The target was a cyanobacterial protein of the nuclear transport factor 2 family, and the starting design was an 86-residue helical minibinder. All structures and binding effects described here come from computation, not measurement.

Target sequence: MVDNNTVKDSVIQKLIDQADIIQTLNRFVLSIDSRDYAAMRDCLTDEINFDYSALFGAVMPSSADELVENVRKNHAGFRAIQHLTANHIVTVDGDKATCTANFAAQHFLPNERGGNLWAVGGRYDYQLMKIQKNWKIYGCKIHVSWTDGNLQLFDLAREQSSITITG

Starting design: NKAVKKFFKNLLKLLNDPKVRKAARRVEKKVQKKADEDADDDDESEPQALARAIQKVQDDFDNDDDVDDDDRKIISYAYYMAFGFF

The binder's fourth helix lay against the target's Asn74, Trp118 and the stretch from Leu151 to Asp155. Its first helix touched the target's Leu55 and Phe56, and its third made a salt bridge from Asp62 to the target's Arg158. The binder's last two residues, Phe85 and Phe86, reached into a largely hydrophobic pocket.

Each design was built on and compared with the best one so far, called the template. Swaps, always in the binder, were carried forward only when they yielded a new template.

## Design 1: Phe7 and Pro47

The swaps were Phe7 to Tyr and Pro47 to Gly. Phe7 had rested on the target's Phe56, while Pro47 had grazed its Gly57 and Val59. Compared with the template, the pair produced looser predicted binding. No reliable pose emerged. Glycine may have loosened the third helix, or the added hydroxyl may have suited a greasy contact poorly.

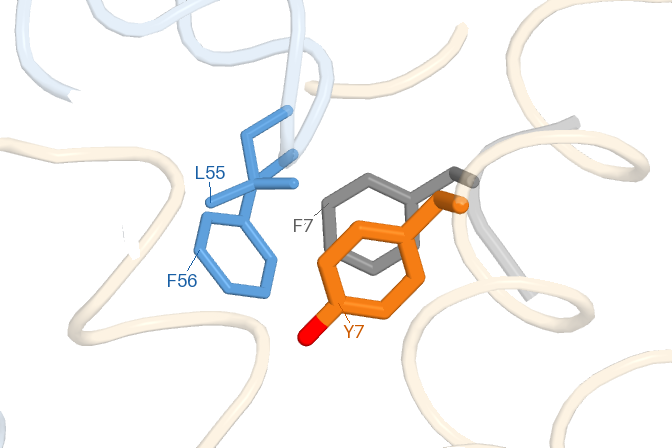
Phe7 to Tyr near the target's Leu55 and Phe56, with the old side chain gray, the new one orange and target residues blue. The close-ups each come from a single predicted structure, whose polar contacts are dashed; some don't hold up in repeat predictions, and the text doesn't count them.

## Design 2: Met81 and Phe85

Met81, against the target's Phe56, became Gln. Phe85, surrounded by the target's Phe28, Ile32, Phe50, Tyr52, Leu67 and Val71, became Glu. The binder ended up binding worse in the prediction, and its placement was uncertain. Burying a carboxylate among such residues is costly, a plausible cause, although Gln81 also made a nonpolar contact polar.

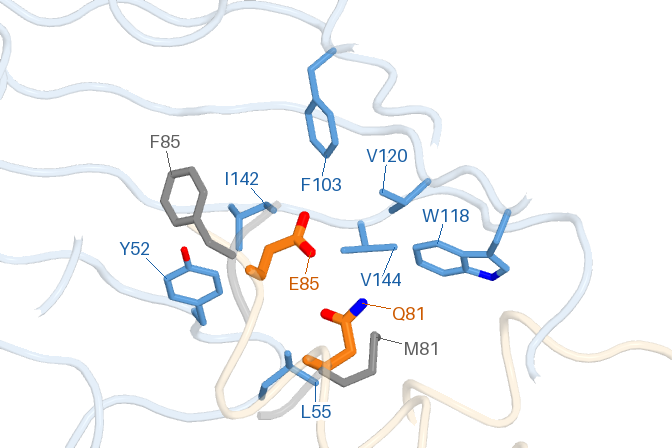
Phe85 to Glu and Met81 to Gln, with target residues including Tyr52, Leu55 and Trp118.

## Design 3: Asn10 and Tyr80

This design changed Asn10 to Gln and Tyr80 to Gln. Asn10 had touched the target's Leu55, and Tyr80 its Asn74 and Phe154. The short version: likely worse binding, with no dependable pose. Losing the broad aromatic face at 80 seemed a bigger change than lengthening an amide at 10.

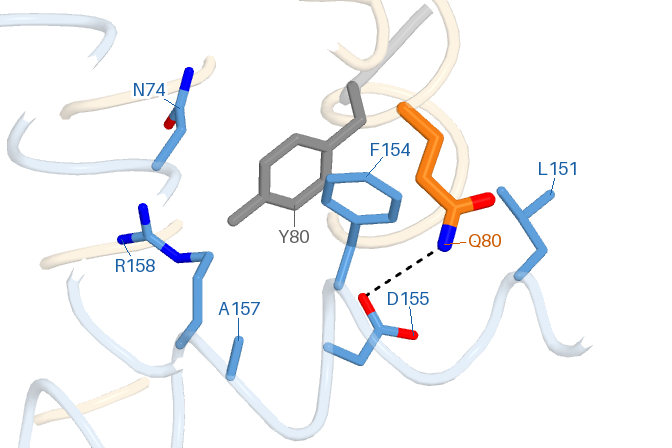
Tyr80 to Gln, with target residues including Asn74, Phe154 and Arg158.

## Design 4: Phe7 and Lys73

Phe7 to Asp replaced the ring on the target's Phe56, and Lys73 to Leu replaced a side chain lying along its Leu151 and Gln152. The variant and the template were predicted to bind about equally. Both new residues kept those partners. The binder's Phe8, Leu11 and Ile54 also closed on the target's Phe56, perhaps covering for the missing ring, while a few contacts elsewhere were lost.

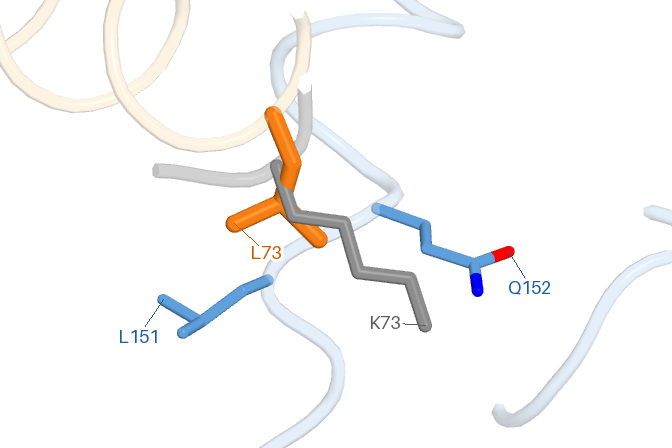
Lys73 to Leu beside the target's Leu151 and Gln152.

## Design 5: Leu14 and Tyr77

The swaps were Leu14 to Glu and Tyr77 to Ala. Leu14 had only brushed the target's Leu55 and Thr147, whereas Tyr77 had pressed against its Trp118, Leu151 and Phe154 and hydrogen-bonded to Thr147. The pair was expected to weaken the complex, and no convincing pose was found. Alanine probably left that hydrophobic patch uncovered, though the charge at 14 may have contributed.

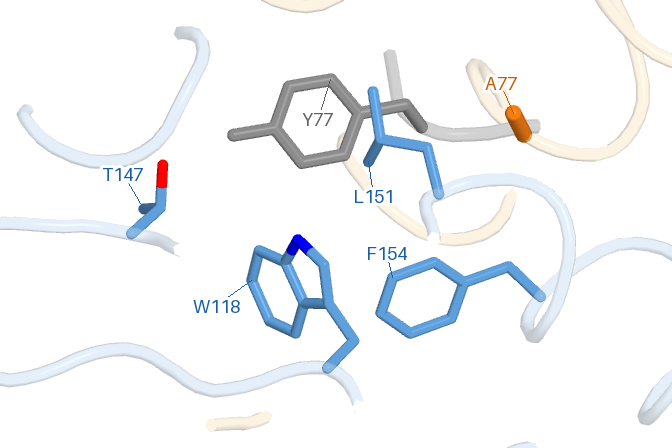
Tyr77 to Ala among the target's Trp118, Thr147, Leu151 and Phe154.

## Design 6: Ser76 and Phe86

Ser76, next to the target's Phe154 and Asp155, became Gln. Phe86, touching the target's Phe56, His107, Trp118, Val120 and Ile142, became Ala. Together they gave looser computed binding than the template and no trustworthy placement. A methyl group could hardly fill the ring's space, although Gln76 may also have crowded its neighbors.

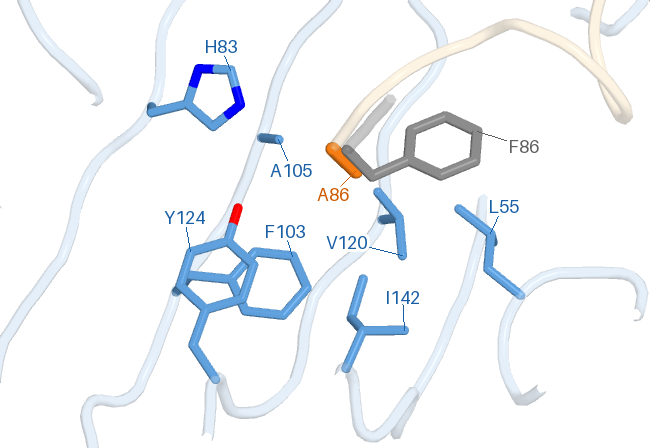
Phe86 to Ala, with target residues including Val120, Tyr124 and Ile142.

## Design 7: Tyr77 and Gly84

Tyr77 to Arg altered the contact with the target's Trp118, Leu151 and Phe154. Gly84 to Ser added a side chain close to its Tyr52, Met60 and Asn74. Here the binder was predicted to bind worse, with its position unresolved. A charged group probably suited the hydrophobic patch poorly, though serine's share could not be separated.

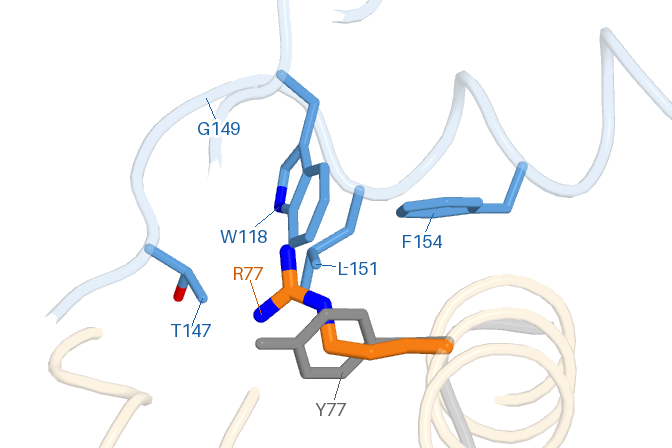
Tyr77 to Arg, laid onto the earlier design's pose, near the target's Trp118, Leu151 and Phe154.

## Design 8: Lys6 and Phe85

The swaps were Lys6 to Gln and Phe85 to Pro. Lys6 had made no lasting contact, while Phe85 had occupied the pocket wall around the target's Phe28, Ile32 and Phe50. In short, much better binding was likely, and this became the template.

The pose shifted. Pro85 sat against the target's Tyr52, and the binder's Phe86 took over much of the space Phe85 had left. The binder's Leu14 gained the target's Val144 and Trp146, plus a backbone hydrogen bond to Thr147. Since Gln6 only skimmed the target's Leu55 and Phe56, the likelier explanation was that proline's restricted backbone held the tail in a better-fitting shape.

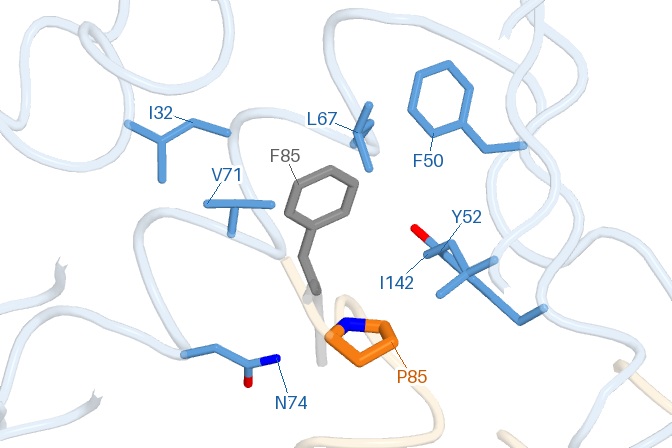
Phe85 to Pro, with target residues including Phe50, Tyr52 and Val71.

## Design 9: Pro47 and Phe86

Pro47, now on the target's Ala58, became Leu. Phe86, now enclosed by target residues including Phe28, Ile32, Phe50, Tyr124 and Ile142, became Arg. Against the template, the variant was predicted to bind far more weakly, and it had no credible pose. The hydrophobic pocket probably could not accommodate a charge, though losing Pro47 may have added to the cost.

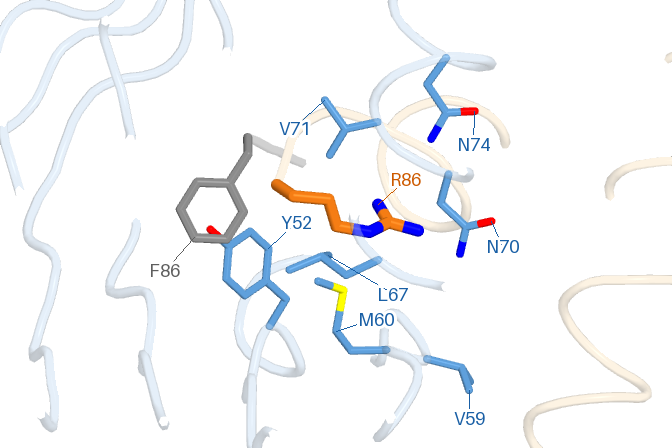
Phe86 to Arg, with target residues including Tyr52, Leu67 and Val71.

## Design 10: Ala51 and Tyr79

This design changed Ala51 to Lys and Tyr79 to His. Ala51 had had no consistent partner, and Tyr79 had grazed the target's Lys73 and Asn74. The swaps were expected to strengthen the complex, and the design became the template. Lys51 reached the target's Met60, His79 stayed lightly on its Asn74, and the backbone of the binder's Phe86 gained a hydrogen bond to the target's His83. Lysine's long aliphatic stem may have helped, but these modest changes did not clearly explain the gain.

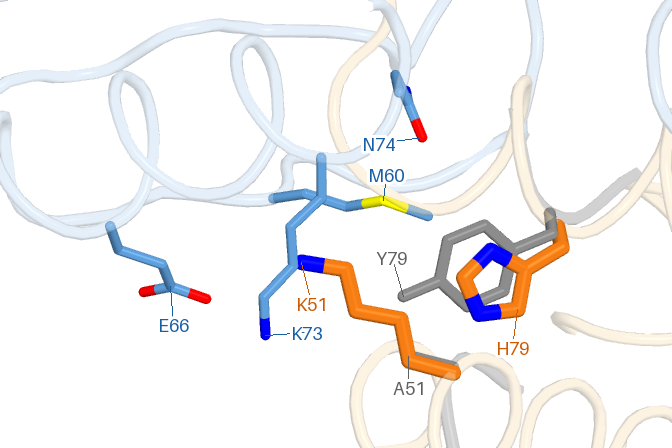
Ala51 to Lys and Tyr79 to His near the target's Met60, Glu66, Lys73 and Asn74.

## Design 11: Tyr77 and Phe86

Tyr77 to Phe removed the hydroxyl from the ring on the target's Trp118, Leu151 and Phe154. Phe86 to Ile changed the residue in the pocket. Predicted binding was equivalent to the template's. Phe77 kept all three partners, and Ile86 touched the target's Phe28, Phe50, Val71 and Tyr124. Hydrophobic bulk seemed to matter more at both sites than the exact side chain.

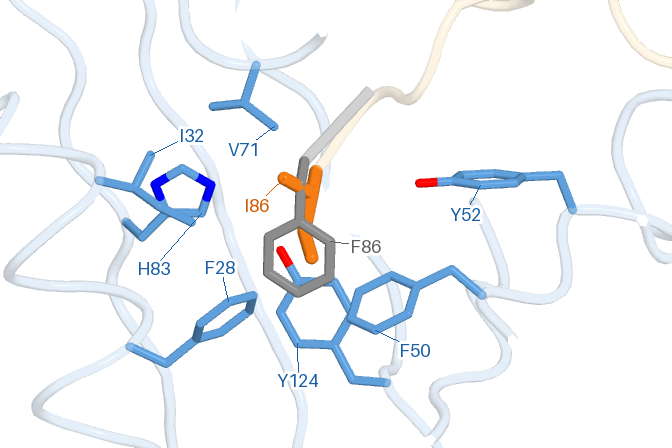
Phe86 to Ile, with target residues including Phe28, Phe50, Val71 and Tyr124.

## Design 12: Lys51 and Ser76

Lys51, on the target's Met60, became Val. Ser76, which touched the target's Phe154 and hydrogen-bonded to its Asp155, became Asn. The binder ended up modelled as binding about as well as before. Asn76 preserved the hydrogen bond and reached the target's Arg158, suggesting that another small polar residue could serve. Val51 lost touch with the target, so the Met60 contact looked dispensable.

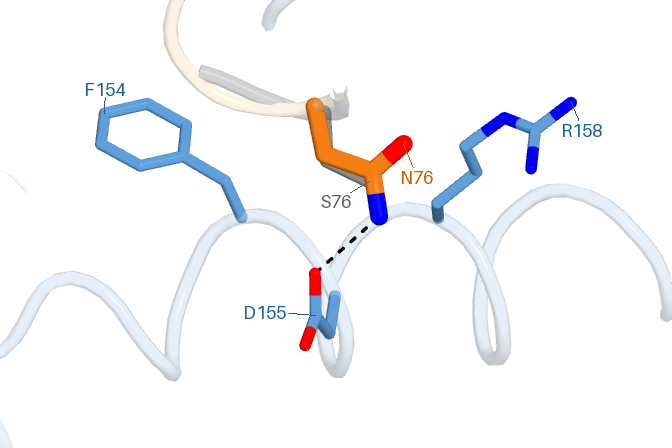
Ser76 to Asn beside the target's Phe154, Asp155 and Arg158.

## Design 13: Phe7 and Leu14

The swaps were Phe7 to Tyr and Leu14 to Ser. Phe7 had lain on the target's Phe56, and Leu14 on its Val144 and Thr147. The upshot was likely worse binding. Tyr7 kept the target's Phe56 and added Ala58, but Ser14 made only glancing contacts, and the binder's Asn10 lost its hold on the target's Leu55. Since position 7 had tolerated even Asp in design 4, losing the leucine was the more plausible cause.

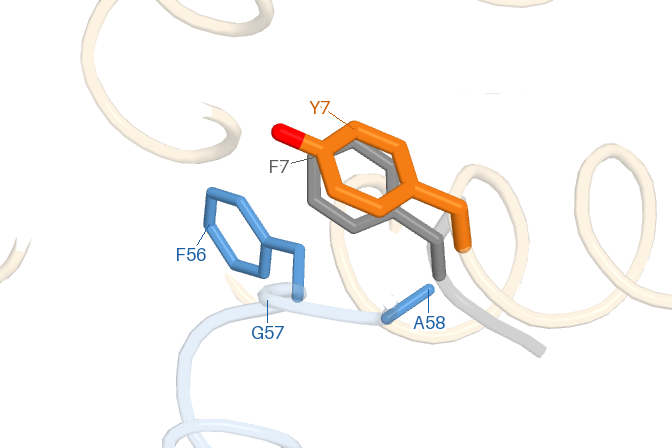
Phe7 to Tyr near the target's Phe56, Gly57 and Ala58.

## Design 14: Met81 and Ala82

Met81 to Leu and Ala82 to Leu changed the end of the fourth helix. Met81 had spanned the target's Leu55 and Phe56, while Ala82 had brushed its Phe56 and Met60. The variant was computed to bind more weakly than the template. Leu81 retained only the target's Leu55, and Leu82 took up Phe56. Two branched side chains may have fitted less well than flexible methionine beside small alanine, but the contacts did not settle this.

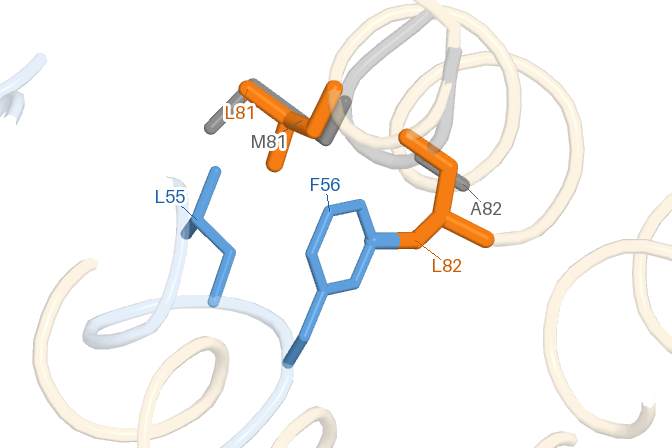
Met81 to Leu and Ala82 to Leu against the target's Leu55 and Phe56.

## Design 15: Arg72 and Pro85

Arg72, at the fringe of the target's Asp155, became Ile. Pro85, which rested on the target's Tyr52 and made a backbone hydrogen bond to it, became Ala. The pair was expected to weaken the complex greatly, and no reliable pose remained. Alanine could have made the same hydrogen bond, which pointed to proline's rigid ring as the missing feature. Losing Arg72's charge may also have mattered.

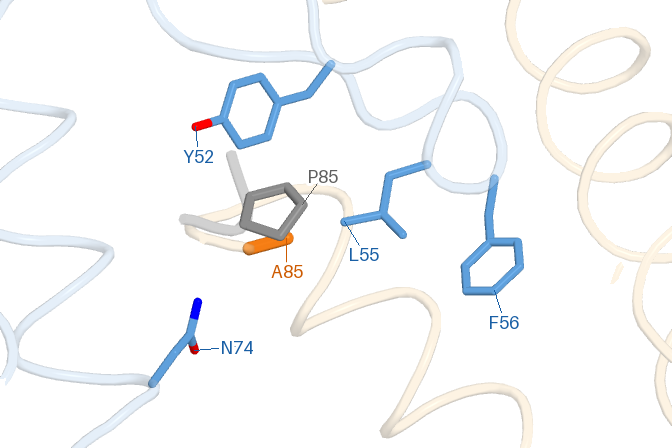
Pro85 to Ala near the target's Tyr52, Leu55, Phe56 and Asn74.

## Design 16: Tyr80 and Phe83

The swaps were Tyr80 to Gln and Phe83 to Gln. Tyr80 had touched the target's Asn74, His75, His107 and Phe154, hydrogen-bonding to both histidines. Phe83's backbone had bonded to the target's Asn70. The swaps produced looser predicted binding than the template. Gln80 touched the target's Trp118 and Phe154 but lost the histidine bonds, Gln83 made little contact, and the salt bridge to the target's Arg158 disappeared. Glutamine apparently could not match tyrosine's combination of ring and far-reaching hydroxyl.

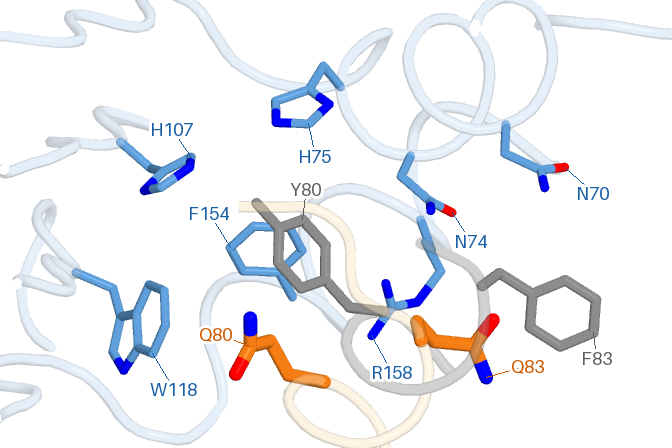
Tyr80 to Gln and Phe83 to Gln, with target residues including Asn70, His75, His107 and Phe154.

## Design 17: Lys73 and Gly84

Lys73, against the target's Gln152, became Ile. Gly84, whose backbone bonded to the target's Tyr52, became Ala. The binder was predicted to bind better, and this became the template. Ile73 covered the target's Leu151 as well as Gln152, and the binder's Val20 joined it on Leu151. Ala84 sat on the target's Asn70, with a backbone hydrogen bond to Asn74. Added nonpolar contact and a less flexible tail may both have helped, though Leu73 had brought no gain in design 4's pairing.

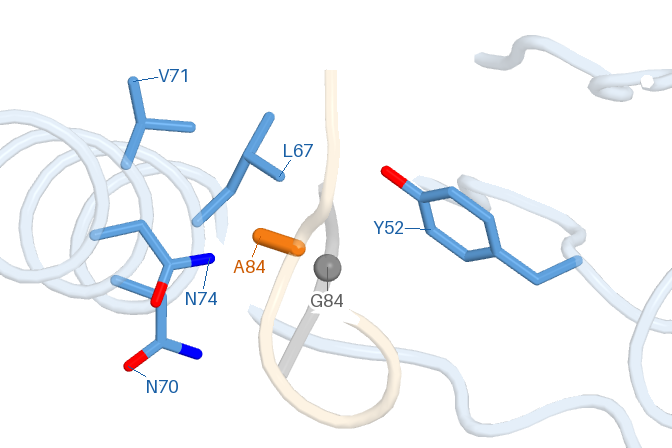
Gly84 to Ala, with target residues including Tyr52, Asn70 and Asn74.

## Design 18: Gln48 and Ala84

Gln48 to Leu changed a residue grazing the target's Met60, and Ala84 to Phe enlarged the one on its Asn70. In brief, binding was likely unchanged. Leu48 settled on the target's Met60, and Phe84 spread across its Phe50, Tyr52, Ser62, Glu66, Leu67 and Asn70. There was evidently room for a ring, but the contacts did not explain why it brought no gain.

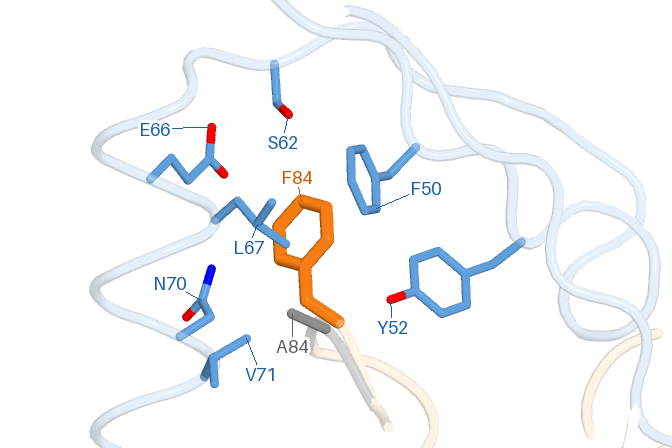
Ala84 to Phe, with target residues including Phe50, Tyr52, Leu67 and Asn70.

## What this target wants

Design 17 was the best overall, with a confidently modelled interface and far better predicted binding than the start. It carried Lys6 to Gln, Ala51 to Lys, Lys73 to Ile, Tyr79 to His, Gly84 to Ala and Phe85 to Pro.

Final sequence: NKAVKQFFKNLLKLLNDPKVRKAARRVEKKVQKKADEDADDDDESEPQALKRAIQKVQDDFDNDDDVDDDDRIIISYAHYMAFAPF

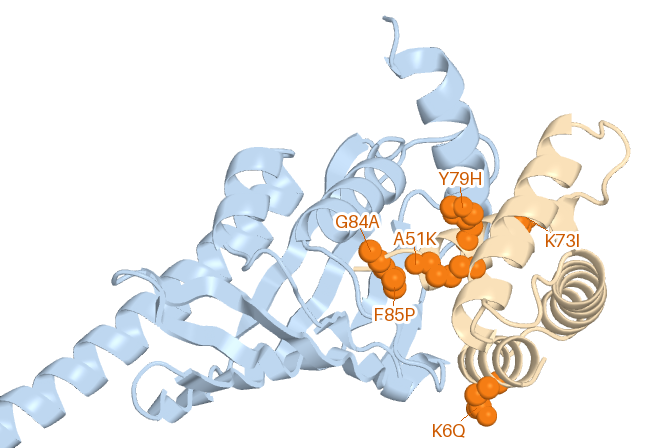
The final complex, with the target pale blue, the binder pale orange and side chains that differ from the start as orange spheres.

Because swaps came in pairs, every single-position preference remained an inference. In the binder's tail, the predictions favored Pro85 against the target's Tyr52, followed by a large hydrophobic residue at 86. Phe86 finally sat among the target's Phe103, Trp118, Val120, Ile142 and Val144, and Ile had been tolerated in an earlier template. Position 84 accepted Ala or Phe.

Along the binder's fourth helix, they favored Tyr or Phe at 77 for the target's Trp118, Leu151 and Phe154, and Tyr80 for its His75 and His107. Ile suited position 73, Ser or Asn suited 76, and Met suited 81. Elsewhere, the best design kept Leu14 on the target's Val144, Pro47 on its Ala58, and Asp62 paired with its Arg158.

The predictions argued against charge or alanine at binder positions 77, 85 and 86, glutamine at 80, and polar residues at 14. Extra hydrophobic bulk at 48 and 84 added contacts without improving predicted binding.